Student: How can a helical binder grip a site where greasy side chains and exposed backbone lie beside charged residues? The target is an SCP2 domain-containing protein from Eubacteriales, and the binder is a 78-residue minibinder.

Target: MTYQEIFEKAKNIFMKSDVSGIQEKLAFQFDIVGEGEGIFYAEVKDGVLSVEPYEYYDRDAVFTCTAEVLFKIAEGKLDPVMAFTLGKLKVDGSIEKALKIKDMIRNAEE

Starting binder: MSEKDELIEALKSAIEQIAEKMPGKAPELAKVEDMDAEEMIKFVKRVLRDPEVREELSEEQMDNLEQLFEALEEKLEE

Predicted complex (target, then binder):
């Protein structure tokens, strides 16, 4: 997959999430490595989720992984804590806030 | 759930992953389920220093465990 295809797919998955339970500003950068490498960010601010193909310096944490790992996490097929403990997901920044990635990708019906 | 409780849960999950890779250590590692934060910090320090554990874990896995451990340690000092 190209970076553009990866970003489009990731944005589609993230935008399906119900982030209304997130009452704080929460921002993550995603550094995709390997095939289709590139960066994008996801931010929740005032209950609104934004996903853009840009670097975001005012982020709480940076996640580094392959696109395959990102999609498995976003689709609920891989627990992000498990991906982290297996070494498939690198986190730089606030680990405490990074754990809230589960809330940013949670489906509304669940 | 507090940020401290989430860090405790993440560390427990990490220890369970190690136990799955190392069945001979699984009974000892399972004790983490009953530990409070201070006990867990001492326990994780011991686990991270164990040469057999260090051989089974990648550099990234070791770094990630240290990040969780340090974050919990900081929360206890507040």
């Amino acid at each position: 997959m190209t970076y553009q295809e990866i970003f489009e797919k990731a944005k589609n998955i993230f935008m399906k999430s119900d982030v209304s339970g997130i009452q704080e500003k929460l921002a993550f950068q995603f550094d995709i490595v390997g095939e289709g490498e590139g960066i994008f960010y996801a931010e929740v601010k005032d209950g609104v989720l934004s996903v853009e193909p840009y670097e975001y310096y005012d982020r709480d944490a940076v996640f580094t992984c392959t696109a395959e790992v990102l999609f498995k996490i976003a689709e609920g097929k891989l627990d992000p804590v498990m991906a982290f403990t297996l070494g498939k997901l690198k986190v730089d920044g606030s680990i405490e806030k990074a754990l809230k990635i589960k809330d940013m990708i949670r489906n509304a019906e669940e | 759930m507090s940020e401290k409780d989430e860090l405790i849960e993440a560390l427990k999950s990490a220890i369970e992953q190690i136990a799955e890779k190392m069945p001979g250590k699984a009974p000892e590692l399972a004790k983490v389920e009953d530990m409070d934060a201070e006990e867990m910090i001492k326990f994780v320090k011991r686990v991270l220093r164990d040469p057999e554990v260090r051989e089974e874990l990648s550099e990234e896995q070791m770094d990630n465990l240290e990040q969780l451990f340090e974050a919990l340690e900081e929360k206890l000092e507040e």

Tutor: It must cover the nonpolar surface while giving polar groups partners or access to water. Every structure and outcome here is computed, not measured.

Student: Is the binder mutant with S13L and A14Y expected to keep, gain or lose binding?

Tutor: Likely to lose it. In helix 1, A14 rests on target T85, while S13 has no steady partner. With both enlarged, the binder cannot be placed reliably.

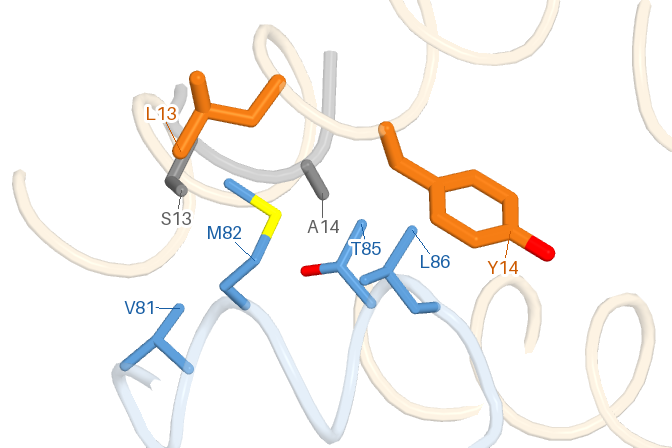
S13L and A14Y near target V81, M82, T85 and L86, with old side chains gray, new ones orange and target residues blue. The close-ups each come from a single predicted structure, whose polar contacts are dashed; the text goes by what most predictions agree on, which may be fewer bonds.

Student: Do Q17M and N64E improve affinity?

Tutor: No, predicted affinity drops. Q17 touches target M82, and N64, in helix 5, hydrogen-bonds to the backbone of target F84 and L89. Glutamate cannot donate such bonds, which may explain the mutant's uncertain placement.

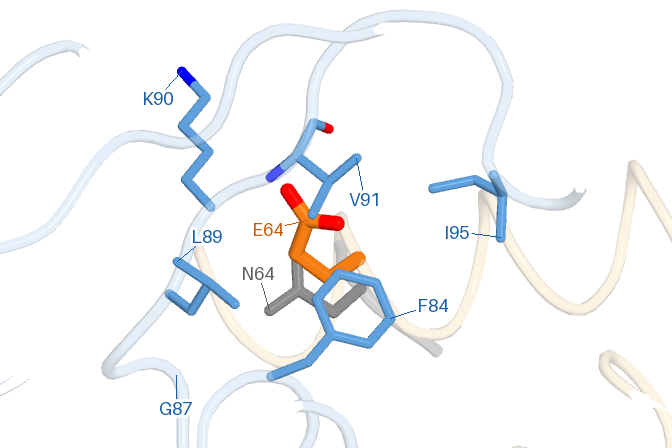
N64E, overlaid on the earlier pose, near target F84 and L89.

Student: Would A14Y alone be worth keeping?

Tutor: No, modelled binding declines. Replacing the methyl against target T85 with a phenol side chain is enough to leave the complex uncertain.

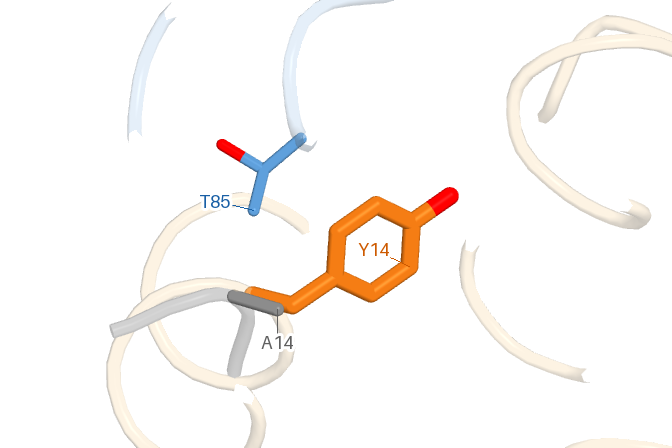
A14Y beside target T85.

Student: How does binding fare with Q61E and N64F?

Tutor: It likely weakens. Both original amides bond to target backbone, Q61 at T85. Neither replacement offers a donor, perhaps why no clear arrangement emerges.

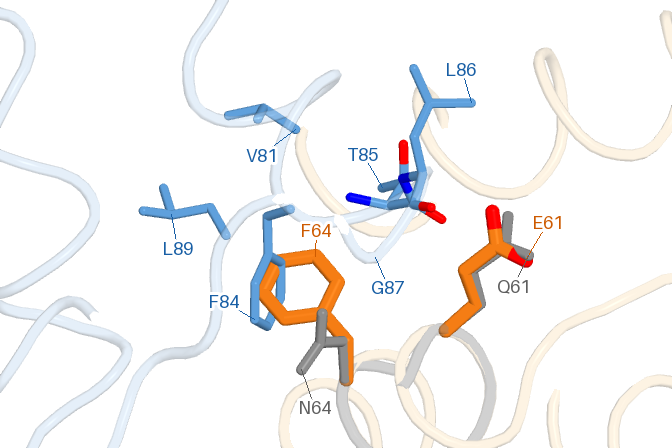
Q61E and N64F, overlaid on the earlier pose, near target F84, T85 and L89.

Student: Is affinity better with A14T and L68F?

Tutor: No, it is predicted to fall. A14 meets target T85 and L68 meets target F84. Either larger replacement might crowd the interface, but the mutant's geometry is unresolved.

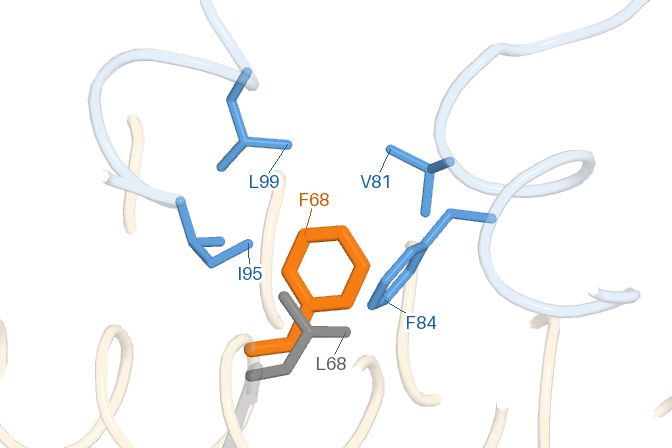
L68F near target F84, I95 and L99.

Student: Is N64W worth adopting?

Tutor: No, computed binding declines, with no dependable placement. A bulky indole probably cannot reproduce the small amide's bonds to the target backbone.

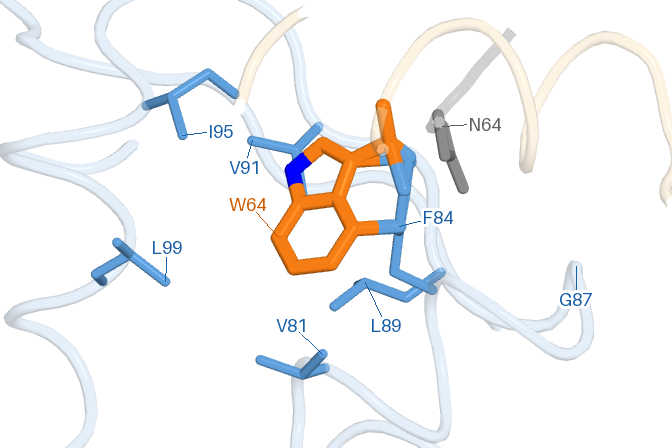
N64W near target F84, L89 and V91.

Student: Should A14F keep, gain or lose binding?

Tutor: Likely gain, and it becomes the working design. F14 still lies against target T85, and binder E6 now reaches target L99. The ring plausibly buries more surface than alanine; since tyrosine loses here, its hydroxyl may be poorly accommodated.

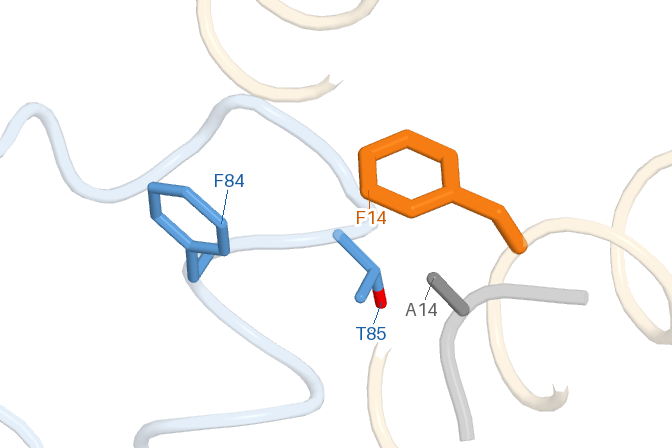
A14F beside target F84 and T85.

Student: Does S13N improve affinity?

Tutor: No, predicted affinity drops sharply. S13 only grazes target M82 and T85, yet asparagine leaves the docking uncertain. Those faint contacts do not explain so large a loss.

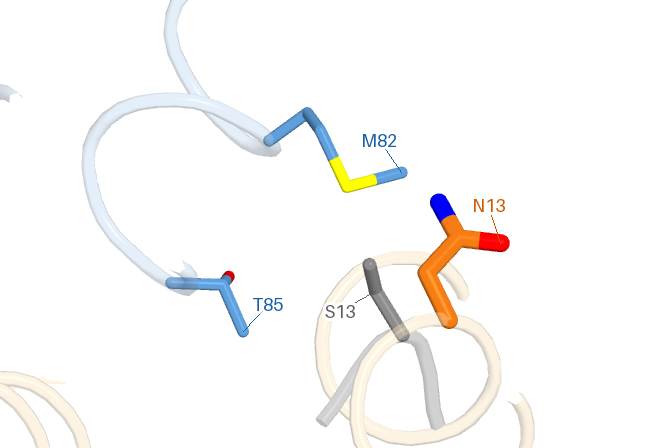
S13N near target M82 and T85.

Student: Would Q17W with Q61T be worth keeping?

Tutor: No, modelled binding declines. Q17 now sits on target L86, and tryptophan adds M82; T61 retains the backbone bond to target T85. However, binder N64 and Q67 lose their bonds to target L89 and V91, respectively, which may outweigh the added packing.

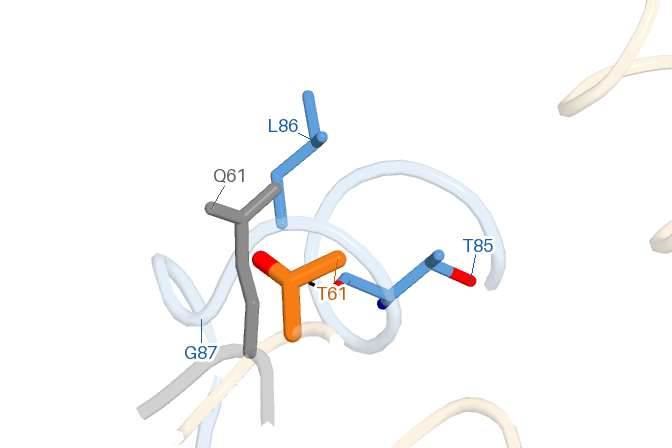
Q61T near target T85, L86 and G87.

Student: What happens to binding with F14S and E56A?

Tutor: A large loss is expected, with no reliable pose. E56, in helix 4, has no steady target contact, so I suspect the removal of the ring from target T85.

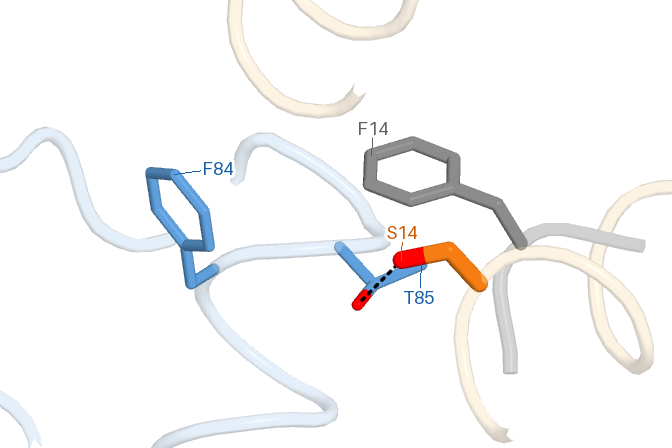
F14S beside target F84 and T85.

Student: Do Q17Y and E60H raise affinity?

Tutor: No, computed affinity falls steeply. Q17 touches target L86, and E60 the target loop at G87. The rings' contacts are uncertain, and neither can be blamed alone.

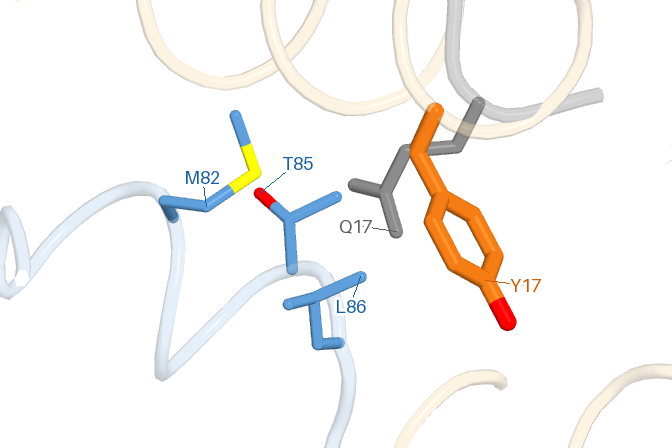
Q17Y near target M82, T85 and L86.

Student: Are F14N and A71N worth adopting?

Tutor: No, predicted binding is far weaker. F14 covers target T85, and A71 brushes target I95 and E96. The mutant has no settled placement; burying polar amides there may be costly.

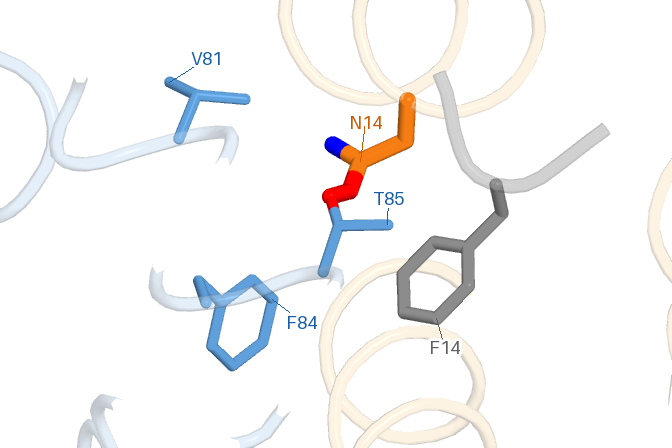
F14N near target V81, F84 and T85.

Student: Would A10V with Q17L keep, gain or lose binding?

Tutor: Likely lose. A10 skims target V81 and T85, and Q17 meets target L86. The greasier pair yields no trustworthy pose, leaving the cause open.

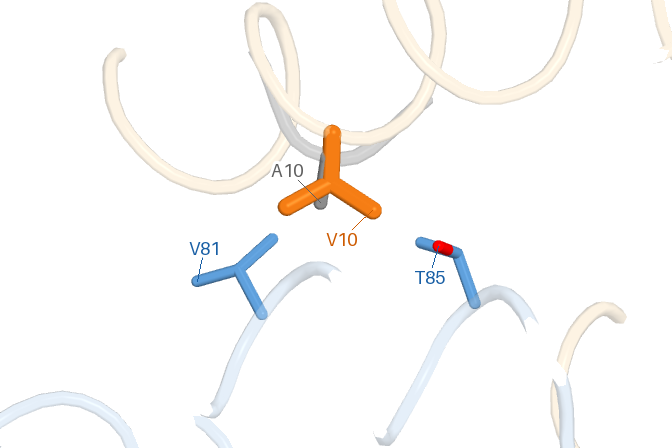
A10V, overlaid on the earlier pose, near target V81 and T85.

Student: Does affinity improve with E3D and A10K?

Tutor: No, it is predicted to plunge. Aspartate shortens a side chain resting on target E96, while lysine brings bulk and charge near target V81. Either could hurt, but the new contacts are unclear.

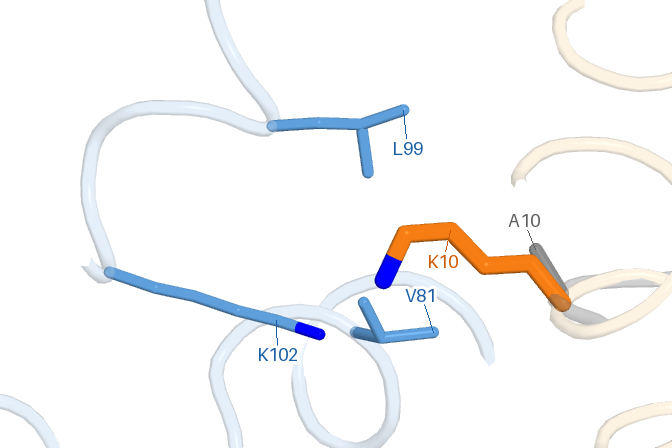
A10K, overlaid on the earlier pose, near target V81, L99 and K102.

Student: Would E6L and E74R be worth keeping?

Tutor: Yes, modelled binding improves, and both join the working design. L6 lies against target K100 as well as L99, and R74 turns repulsion from target E96 into a salt bridge. Either could help, although binder L7 leaves target L99, and binder E3 and E9 approach target acids.

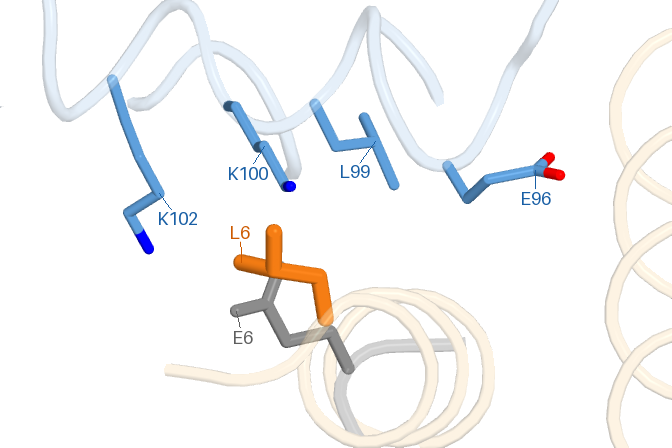
E6L near target L99 and K100.

Student: How should binding respond to E3H with E9K?

Tutor: It likely falls a long way. H3 still touches target E96 and K100 but loses the salt bridge to K100. K9 pairs with target D79, yet faces target K102, formerly its position's salt-bridge partner. Pairing with those lysines may matter more than relieving repulsion between acids.

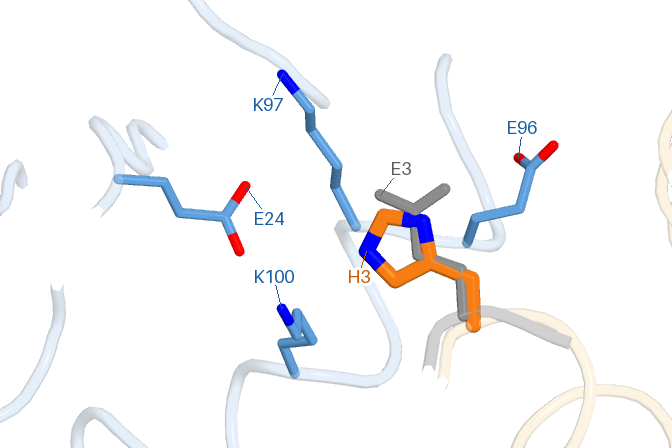
E3H near target E24, E96, K97 and K100.

Student: Does E3H with L7K improve affinity?

Tutor: No, predicted affinity drops heavily, and placement becomes doubtful. Besides removing E3's charge, this replaces a leucine against target I95 and E96 with a lysine that is probably costly to bury.

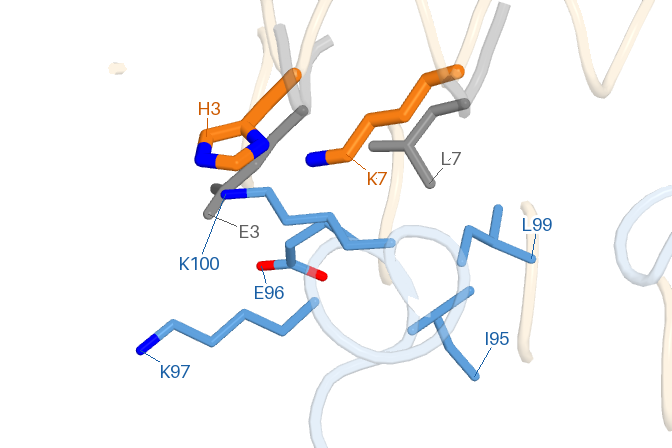
E3H and L7K, overlaid on the earlier pose, near target I95, E96 and K100.

Student: Are Q17V and K25R worth adopting?

Tutor: Yes, computed binding improves, so both carry forward. V17 touches target T85 as well as L86, though binder S13 loses a hydrogen bond to T85. Position 25, in helix 2, makes no steady contact either way, so valine is the likelier contributor, though it is not tested alone.

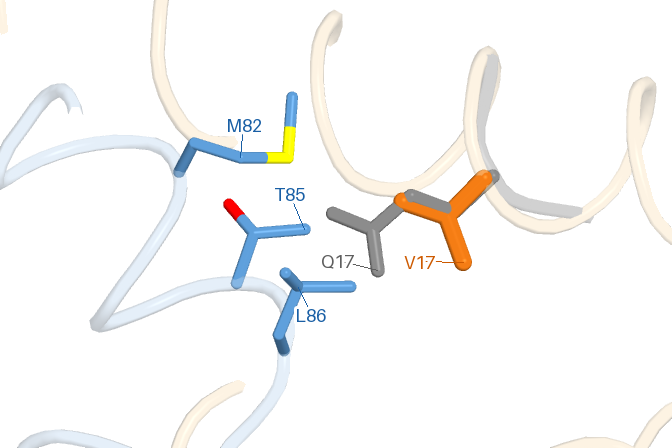
Q17V near target M82, T85 and L86.

Student: Would E60Q with F69Y keep, gain or lose binding?

Tutor: Likely gain, and both stay. Q60 adds target K90 to its G87 contact, while neither residue at 69 steadily touches the target. Binder E3 gains a salt bridge to target K97, and L7 and A10 settle on target L99, although E9 loses its bridge to target K102. The gain may reflect this broader adjustment, and either substitution could drive it.

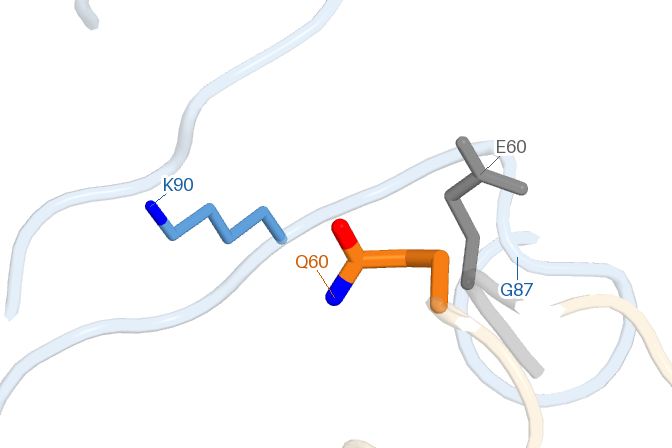
E60Q beside target G87 and K90.

Student: Which design is best overall?

Tutor: The one carrying E6L, A14F, Q17V, K25R, E60Q, F69Y and E74R. It is predicted to bind far better than the start, with a confidently modelled interface.

Final binder: MSEKDLLIEALKSFIEVIAEKMPGRAPELAKVEDMDAEEMIKFVKRVLRDPEVREELSEQQMDNLEQLYEALERKLEE

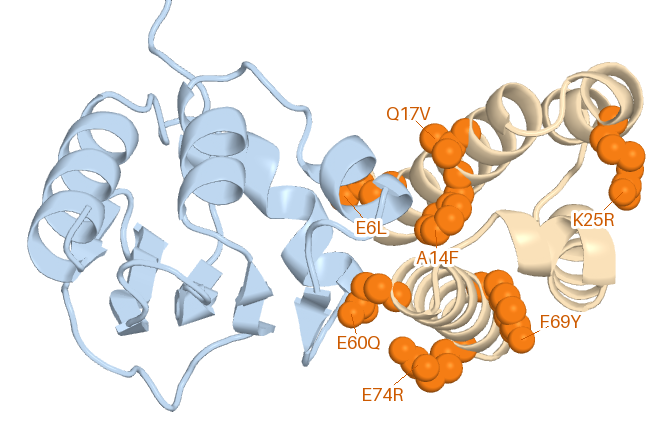
The final complex, with the target pale blue, the binder pale orange and side chains that differ from the start as orange spheres.

Student: What does this target want from a binder?

Tutor: The predictions favor a nonpolar face on helix 1: L6, L7 and a small A10 around target L99, phenylalanine at 14 on target T85, and compact V17, which ends up against target M82. On helix 5, they favor the amides Q61, N64 and Q67 bonding to target backbone, with L68 on target F84. At the edges, E3 pairs with target K97 and K100, and Q60 meets target K90.

They disfavor tyrosine at 14, asparagine at 13 and replacing N64. Judging only from paired substitutions, they also discourage small polar residues at 14, lysine at 7 or 10, and giving up glutamate at 3.